Designing a minibinder for a lipocalin-family protein

Target, a lipocalin/cytosolic fatty-acid binding domain-containing protein from Polypedilum vanderplanki: MEKFCNKQYKQISRDEFYDEYLKGLGYNYLIRKIATNLFITSKLSKINDEEFKIETSTLLSSQALTFKIGKEIENFTIEGRKVKSTFTIDDNKLIEKQIEGDKKVTIVRKFHDSELIIDLSVNGITTRLKNILIK

Starting binder, 94 residues: DRKEEIRELLREVFEDLEEDSDMDEEEKFDELSDAFDYYIDFAKIKIEFNDSSHDDAETKIRPLKEAKQRLEEMWDKGEFDIELFIEEFLELFQ

Predicted complex (target, then binder):
Amino acid sequence: MEKFCNKQYKQISRDEFYDEYLKGLGYNYLIRKIATNLFITSKLSKINDEEFKIETSTLLSSQALTFKIGKEIENFTIEGRKVKSTFTIDDNKLIEKQIEGDKKVTIVRKFHDSELIIDLSVNGITTRLKNILIK
Amino acid sequence: DRKEEIRELLREVFEDLEEDSDMDEEEKFDELSDAFDYYIDFAKIKIEFNDSSHDDAETKIRPLKEAKQRLEEMWDKGEFDIELFIEEFLELFQ
């Protein structure tokens, strides 16, 4: 995972299921239209031996979260949800599990040298976001 | 610049709403009203969560509240015009 730290990845595309995923999160039409026109930049950093930081930004907002692997933390997501997040690592995958009341969201960030593939899942719906290295 | 990029994003999104033939005028008004409420709340929570200054809150929230008030005034007077509202709101990003 450290190999992929301090690299900036920018979202370049999403698949045909993204709107259905956003419906699964509970967003109305106009909020979903805004979200589908906002492309996210992501950066992972290692703060110390135990802590990582994930930084995300869009045209409208930015967010940073410092976390320990396996430890649940309160998170305010880039799209505006207040959730409990727990992060785990599986090789080149950073796996985030979110709990928002009865909703369970899984985010799998699969890091590669020049791209980042993000799978978002809620209510059995999975959508894939493709990102490229820009820095 | 960033303001112009936001303005163009919002223009495209609002025009998609305006052109949606499956929604009547009340549904389009409701979508706009709900979206402003959502982003006003988003800004309030983000400021509280990040322990940001009150100046950031006022700068980010005031234009949204003013736009929502204008939207409601147009509706209450029976003068809701989504194209006019969109143009008025986008002027805030000049």

The site combines a helical stretch of the target around Leu30 and Ile34, a loop bearing Leu59 and Leu60, and a strand carrying Phe76. The binder's first two helices lie across it. All structures and outcomes here are computed, and none has been measured. Each trial makes replacements in the best binder so far, the template, and is compared with it.

In trial 1, binder Leu17 rests on target Tyr29 and Leu30, and binder Tyr39 on target Ile34. Is binding preserved with Leu17→Val + Tyr39→Ala?

Prediction: No, it is reduced. Val17 reaches only Tyr29, and Ala39 makes no lasting contact. The shorter side chains probably leave the target's hydrophobic helix less well covered.

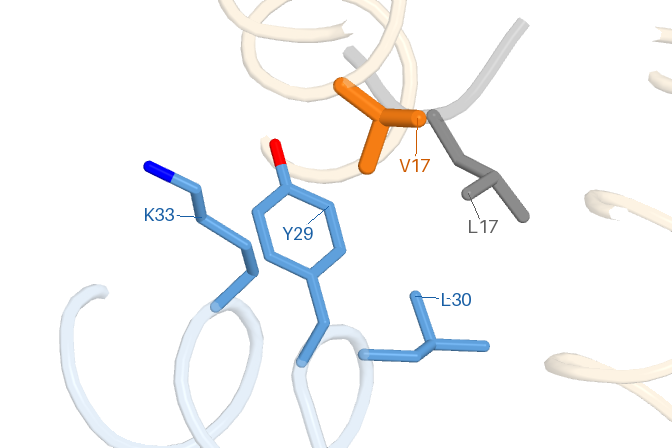
Leu17→Val beside target Tyr29, Leu30 and Lys33, with old side chains gray, new ones orange and target residues blue. Only one of the repeated predictions is pictured each time, with dashes for its possible hydrogen bonds; the text counts only contacts that most of the models share.

In trial 2, binder Arg2 and Glu5 both touch target Leu59, and Arg2 hydrogen-bonds to its backbone. In what direction, if any, would Arg2→Trp + Glu5→Val move binding?

Prediction: Downward. Val5 still meets Leu59, but Trp2 loses hold, and binder Ile6 slips off target Leu60. A looser grip on this loop may be responsible.

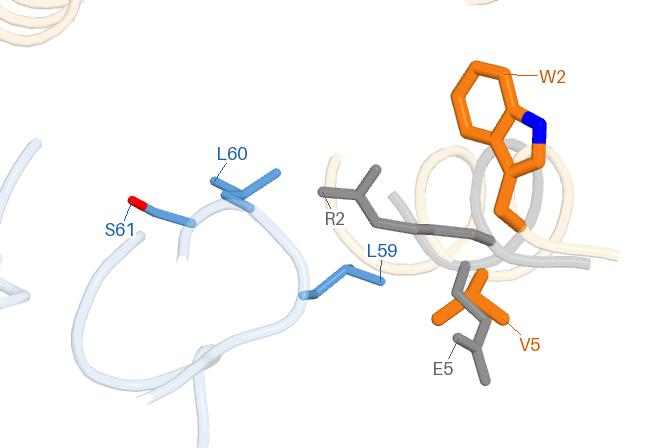
Arg2→Trp + Glu5→Val near target Leu59, Leu60 and Ser61.

Trial 3 involves Arg2 again, with binder Val13, which sits against target Leu30, Lys33 and Ile34, and binder Glu31, which hydrogen-bonds to the backbone of target Tyr29 and Leu30. What does Arg2→Leu + Val13→Thr + Glu31→Met do to affinity?

Prediction: It lowers it sharply. Thr13 misses Leu30, while Leu2 and Met31 keep their packing but cannot supply side-chain hydrogen bonds. Any of these losses could contribute.

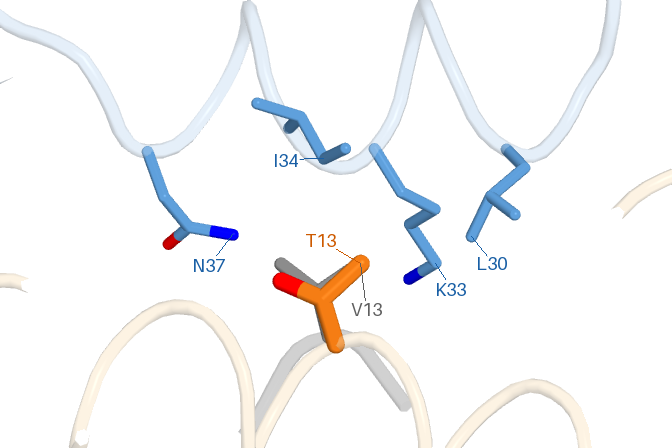
Val13→Thr with target Leu30, Lys33, Ile34 and Asn37.

In trial 4, binder Arg2 holds target Leu59, while binder Lys46 hydrogen-bonds to target Ser61 and Ser62 and leans on Phe76. Is complex formation favoured or disfavoured by Arg2→Tyr + Lys46→Gln?

Prediction: Neither; it is about the same. Tyr2 only grazes Leu59, and Gln46 retains just the Ser61 bond. The contacts given up appear dispensable here.

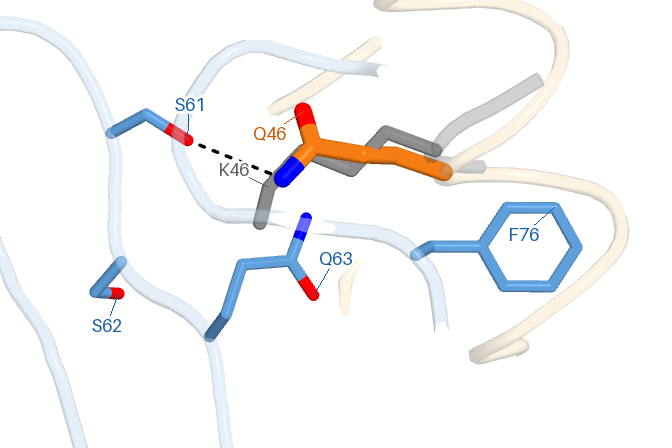
Lys46→Gln near target Ser61, Ser62, Gln63 and Phe76.

In trial 5, binder Val13, Leu17 and Glu31 all border target Leu30. How would you characterise the outcome of Val13→Tyr + Leu17→Ile + Glu31→Phe?

Prediction: Severely impaired binding. No reliable bound arrangement emerges, so the new contacts are unknown. Two added aromatic rings may crowd the target helix.

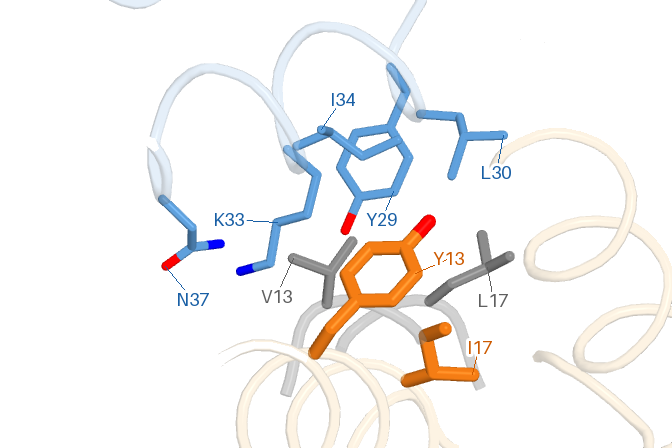
Val13→Tyr + Leu17→Ile with target Tyr29, Leu30, Lys33, Ile34 and Asn37.

In trial 6, binder Leu9 lies against target Asn37, Leu38 and Leu59, Glu31 bonds to the target backbone, and Ala35 meets target Leu30. Is binding preserved with Leu9→Phe + Glu31→Asp + Ala35→Gln?

Prediction: No, it is greatly reduced. Phe9 adds target Ile34 and Gln35 adds target Ile31, but the shorter Asp31 loses the backbone bonds. Binder Met23 and Leu32 also lose contact, suggesting that added bulk shifts the helices.

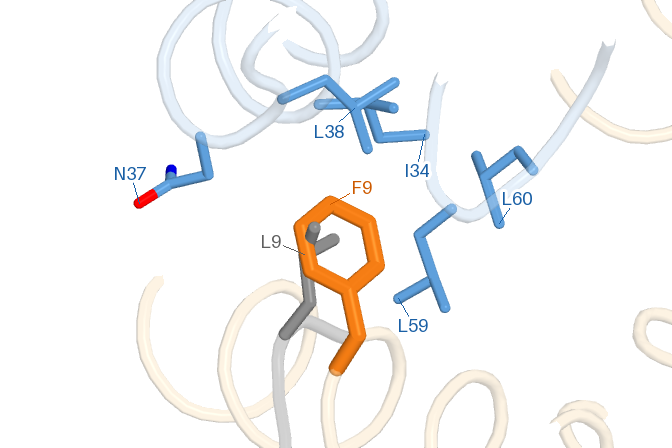
Leu9→Phe among target Ile34, Asn37, Leu38, Leu59 and Leu60.

In trial 7, binder Tyr38 hydrogen-bonds to target Tyr27 and Glu79, Phe42 covers target Ser61, Phe76 and Gly80, and Lys46 bonds to the target serines. Which way, if any, would Tyr38→Asp + Phe42→Glu + Lys46→Arg move binding?

Prediction: It stays roughly put. Asp38 bonds to target Asn28 instead, and Glu42 and Arg46 both touch Phe76. New packing by binder Phe89 and Phe93 may offset the lost hydrogen bonds.

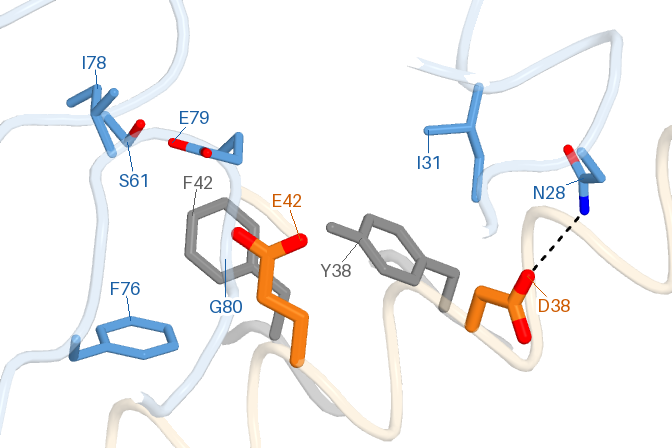
Phe42→Glu + Tyr38→Asp near target Asn28, Ile31, Phe76 and Gly80.

In trial 8, binder Glu5 and Ile6 touch target Leu59, Ile6 also reaches Leu60, and Glu31 bonds to the target backbone. What does Glu5→Val + Ile6→Ala + Glu31→Arg do to affinity?

Prediction: It lowers it greatly, with no dependable pose. Alanine offers the leucines less surface, and arginine's donors are a poor match for the backbone NH groups exposed at the start of a helix. Either could matter.

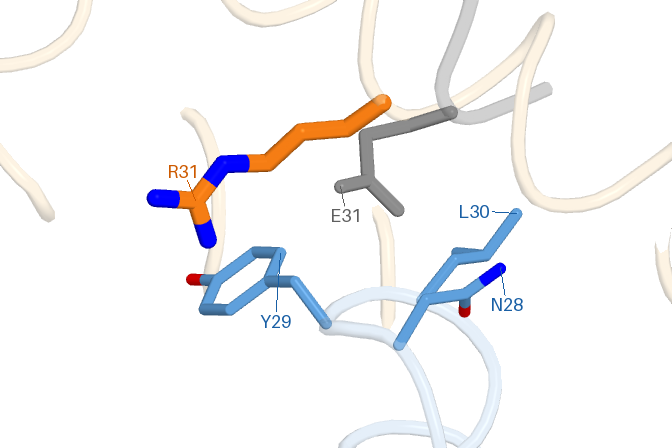
Glu31→Arg beside target Asn28, Tyr29 and Leu30.

In trial 9, binder Glu31 meets target Asn28 through Leu30, Tyr39 meets target Ile34, and Phe42 covers target Phe76. Is complex formation favoured or disfavoured by Glu31→Leu + Tyr39→Leu + Phe42→Trp?

Prediction: Neither, to any real degree. Leu31 bonds through its own backbone to Asn28, Leu39 moves to target Ile31, and Trp42 keeps the old ring's partners. A new salt bridge from binder Asp16 to target Lys33 may help compensate for the lost Glu31 bonds.

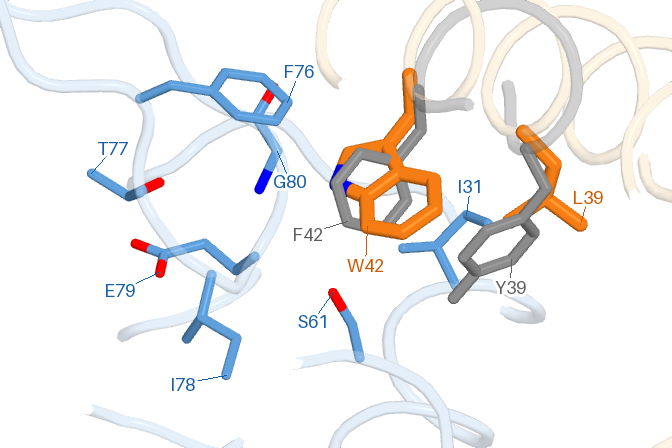
Phe42→Trp + Tyr39→Leu near target Ile31, Ser61, Phe76 and Gly80.

In trial 10, binder Asp34 brushes target Asn28, Ala35 sits on target Leu30, and Lys46 bonds to the target serines. How would you describe the outcome of Asp34→Tyr + Ala35→Glu + Lys46→Asn?

Prediction: Impaired binding. Tyr34 settles on Asn28, Asn46 keeps only target Phe76, and Glu35 pushes among target Leu30, Ile31 and Ile34. A large charged group plausibly suits that hydrophobic patch poorly.

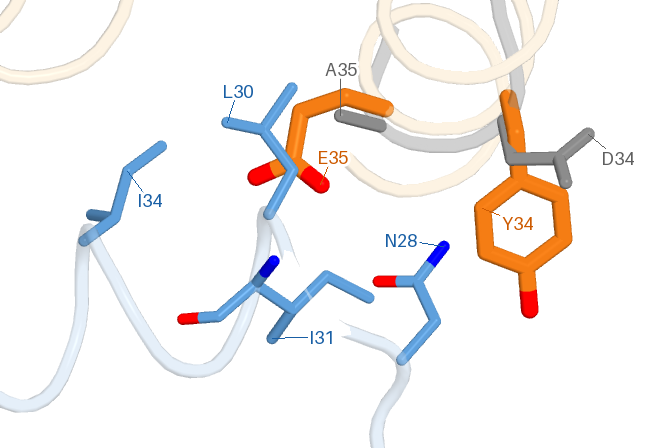
Ala35→Glu + Asp34→Tyr with target Asn28, Leu30, Ile31 and Ile34.

In trial 11, binder Val13 touches target Leu30, Lys33 and Ile34, and Glu31 bonds to the backbone of target Tyr29 and Leu30. Is binding preserved with Val13→Ser + Glu31→Asn?

Prediction: Preserved and improved, and this becomes the template. Ser13 gains a hydrogen bond to target Asn37. Asn31 keeps both backbone bonds and adds one from its own backbone to target Asn28. Binder Leu9 and Leu10 now reach Ile34, so the smaller polar pair may permit a closer fit, though their shares cannot be separated.

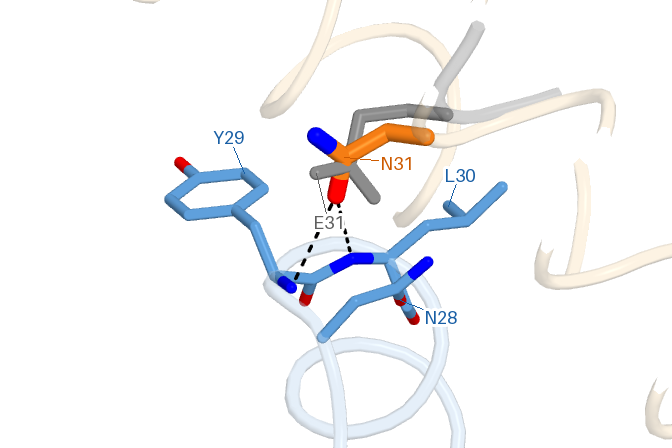
Glu31→Asn beside target Asn28, Tyr29 and Leu30.

In trial 12, binder Leu9 touches target Ile34, Asn37 and Leu38, Ala35 touches target Leu30 and Ile31, and Gln69, in the third helix, has no stable partner. In what direction, if any, would Leu9→Phe + Ala35→Val + Gln69→Lys move binding?

Prediction: Steeply downward. Phe9 adds target Leu59 and Leu60, but Val35 loses Ile31 and binder Ser13 loses its packing. Lys69 stays clear. The larger interface residues may act as wedges.

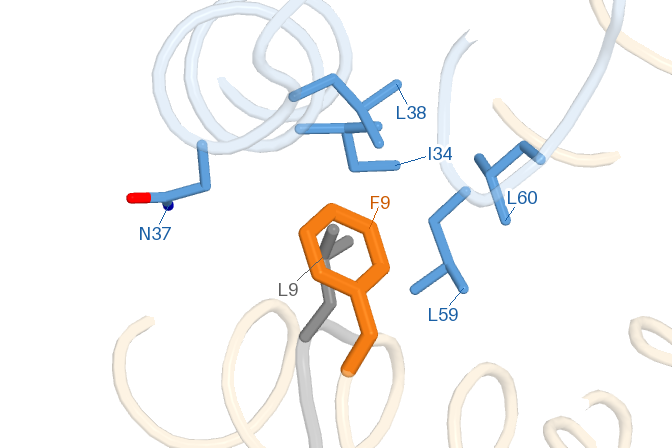
Leu9→Phe with target Ile34, Asn37, Leu38, Leu59 and Leu60.

In trial 13, binder Phe14 touches target Leu30, Ile45 and Lys46 touch target Phe76, and Lys46 bonds to target Ser61. What does Phe14→Leu + Ile45→Gln + Lys46→Arg do to affinity?

Prediction: Nothing meaningful. Leu14 and Gln45 keep the same partners, and Arg46 adds bonds to the backbone of target Phe76 and Thr77. Packing lost elsewhere may cancel that gain.

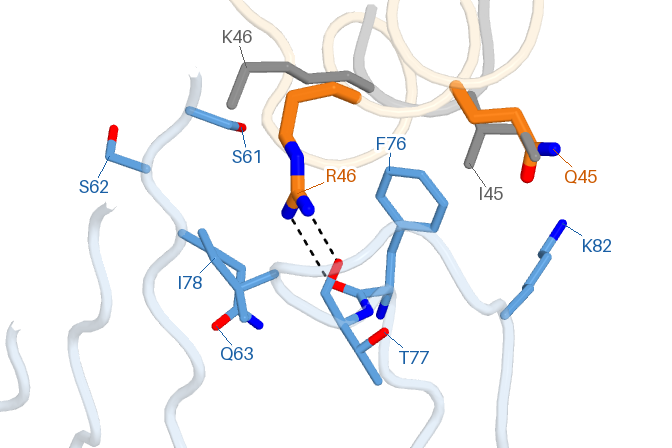
Lys46→Arg + Ile45→Gln near target Ser61, Gln63, Phe76 and Thr77.

In trial 14, binder Leu9 and Ser13 both meet target Ile34 and Asn37, while Asp20, in a loop, touches target Tyr29. Is complex formation favoured or disfavoured by Leu9→Phe + Ser13→Tyr + Asp20→Phe?

Prediction: Strongly disfavoured, and no convincing complex appears. As in trial 5, tyrosine may be too large for position 13, though it never comes alone.

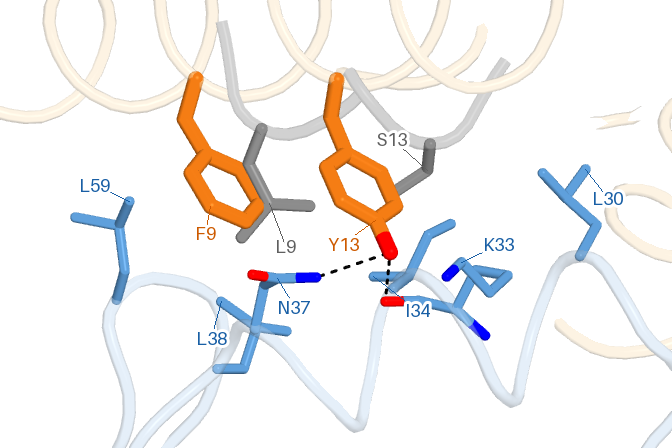
Leu9→Phe + Ser13→Tyr with target Lys33, Ile34, Asn37 and Leu38.

In trial 15, binder Ala35 touches target Leu30 and Ile31, Tyr38 bonds to target Tyr27 and Glu79, and Ile45 touches target Phe76. How would you characterise the outcome of Ala35→Ile + Tyr38→Asp + Ile45→Gln?

Prediction: Heavily impaired binding. Ile35 trades target Ile31 for Ile34, Asp38 forms no hydrogen bond, and Gln45 stays on Phe76. Since Asp38 and Gln45 each appear in a neutral trial, suspicion falls on bulk at position 35.

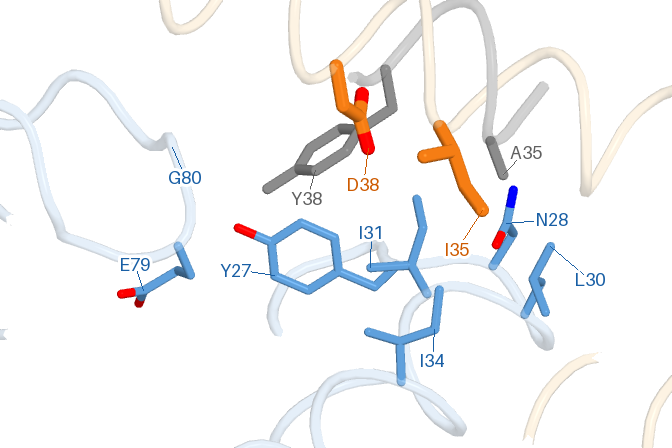
Tyr38→Asp + Ala35→Ile near target Tyr27, Leu30, Ile31, Ile34 and Glu79.

In trial 16, binder Arg2 now only skims target Leu59, and Phe42 spans target Ser61, Phe76, Glu79 and Gly80. Is binding preserved with Arg2→Asn + Phe42→Ala?

Prediction: Yes, essentially preserved. Asn2 rests on Leu59, while Ala42 hardly reaches Phe76 and Gly80. Despite its broad footprint, the ring at position 42 seems to contribute little.

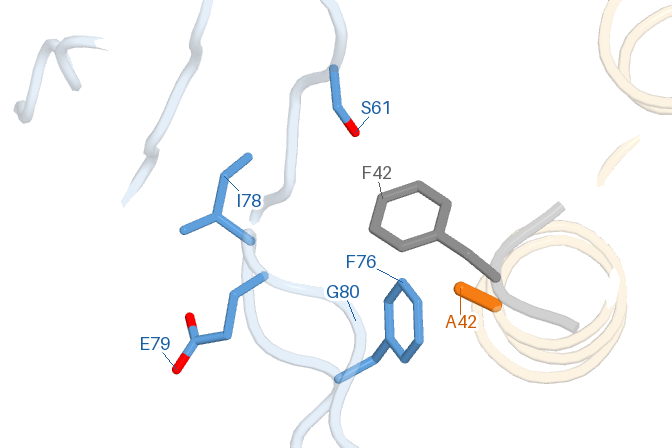
Phe42→Ala near target Ser61, Phe76, Glu79 and Gly80.

In trial 17, binder Phe42, Ile45 and Lys46 cluster on target Phe76, with Lys46 bonded to target Ser61. Which way, if any, would Phe42→Glu + Ile45→Glu + Lys46→Arg move binding?

Prediction: Upward, making this the template. All three still touch Phe76, and Arg46 bonds to target Gln63 and the backbone of Thr77 and Ile78. The glutamates may help position the arginine. Arg46 brings no net gain in trials 7 and 13, so the benefit seems to depend on its surroundings.

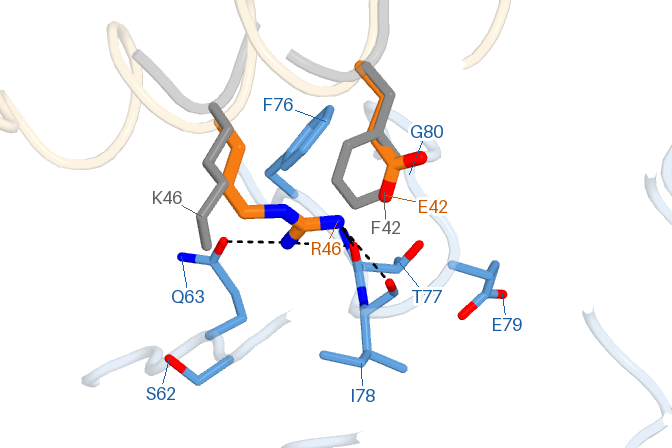
Lys46→Arg + Phe42→Glu near target Gln63, Phe76, Thr77, Ile78 and Gly80.

In trial 18, binder Leu9 touches target Asn37 and Leu38, Ser13 bonds to Asn37, and Phe93 makes no consistent contact. What does Leu9→Phe + Ser13→Val + Phe93→Tyr do to affinity?

Prediction: It lowers it. Phe9 adds target Ile34 and Leu59, Tyr93 remains unengaged, and Val13 cannot make the Asn37 bond. That loss, or crowding by Phe9, may outweigh the extra packing.

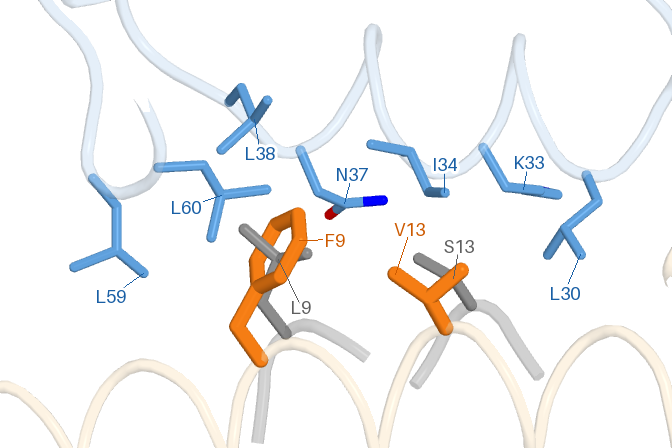
Leu9→Phe + Ser13→Val with target Lys33, Ile34, Asn37, Leu38 and Leu59.

In trial 19, binder Leu9 rests on target Asn37 and Leu38, and Asn31 hydrogen-bonds along target Asn28, Tyr29 and Leu30. Is complex formation favoured or disfavoured by Leu9→Gly + Asn31→Arg?

Prediction: Strongly disfavoured, with no trustworthy pose. Glycine removes the packing side chain and tends to loosen helices, while arginine again seems ill suited to the start of the target helix.

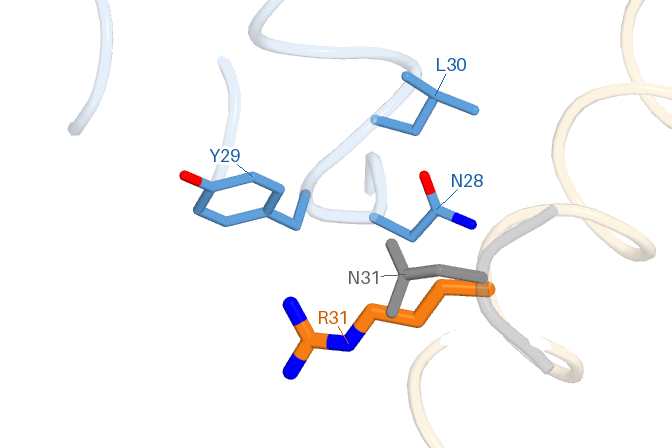
Asn31→Arg, laid onto the template's pose, beside target Asn28, Tyr29 and Leu30.

The best design comes from trial 17 and carries Val13→Ser + Glu31→Asn + Phe42→Glu + Ile45→Glu + Lys46→Arg. It is predicted to bind far better than the starting binder, with a confidently modelled interface.

Its sequence: DRKEEIRELLRESFEDLEEDSDMDEEEKFDNLSDAFDYYIDEAKERIEFNDSSHDDAETKIRPLKEAKQRLEEMWDKGEFDIELFIEEFLELFQ

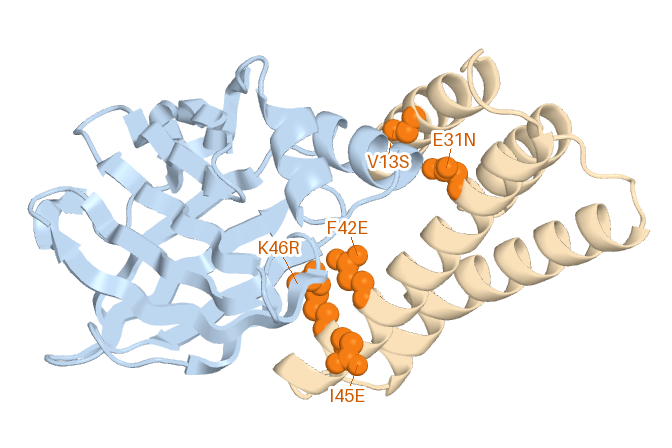
The final complex, with the target pale blue, the binder pale orange and side chains that differ from the start as orange spheres.

What does this target want from a binder? The predictions favour moderate hydrophobic side chains against its leucines and isoleucines: binder Ile6 on the Leu59 loop, Leu9 on Leu38, Leu17 and Ala35 on Leu30, and Tyr39 on Ile31 and Ile34. Beside these they favour compact hydrogen bonders, binder Ser13 for target Asn37 and Asn31 for the backbone at the start of the target helix. Around target Phe76 they favour the combination of binder Glu42, Glu45 and Arg46, with no need for a ring at 42.

They disfavour phenylalanine or glycine at binder position 9, tyrosine at 13, arginine at 31 and anything tried that is larger than alanine at 35. These replacements always come with others, so each warning is an inference, but extra contact made by a bigger side chain repeatedly fails to improve predicted binding.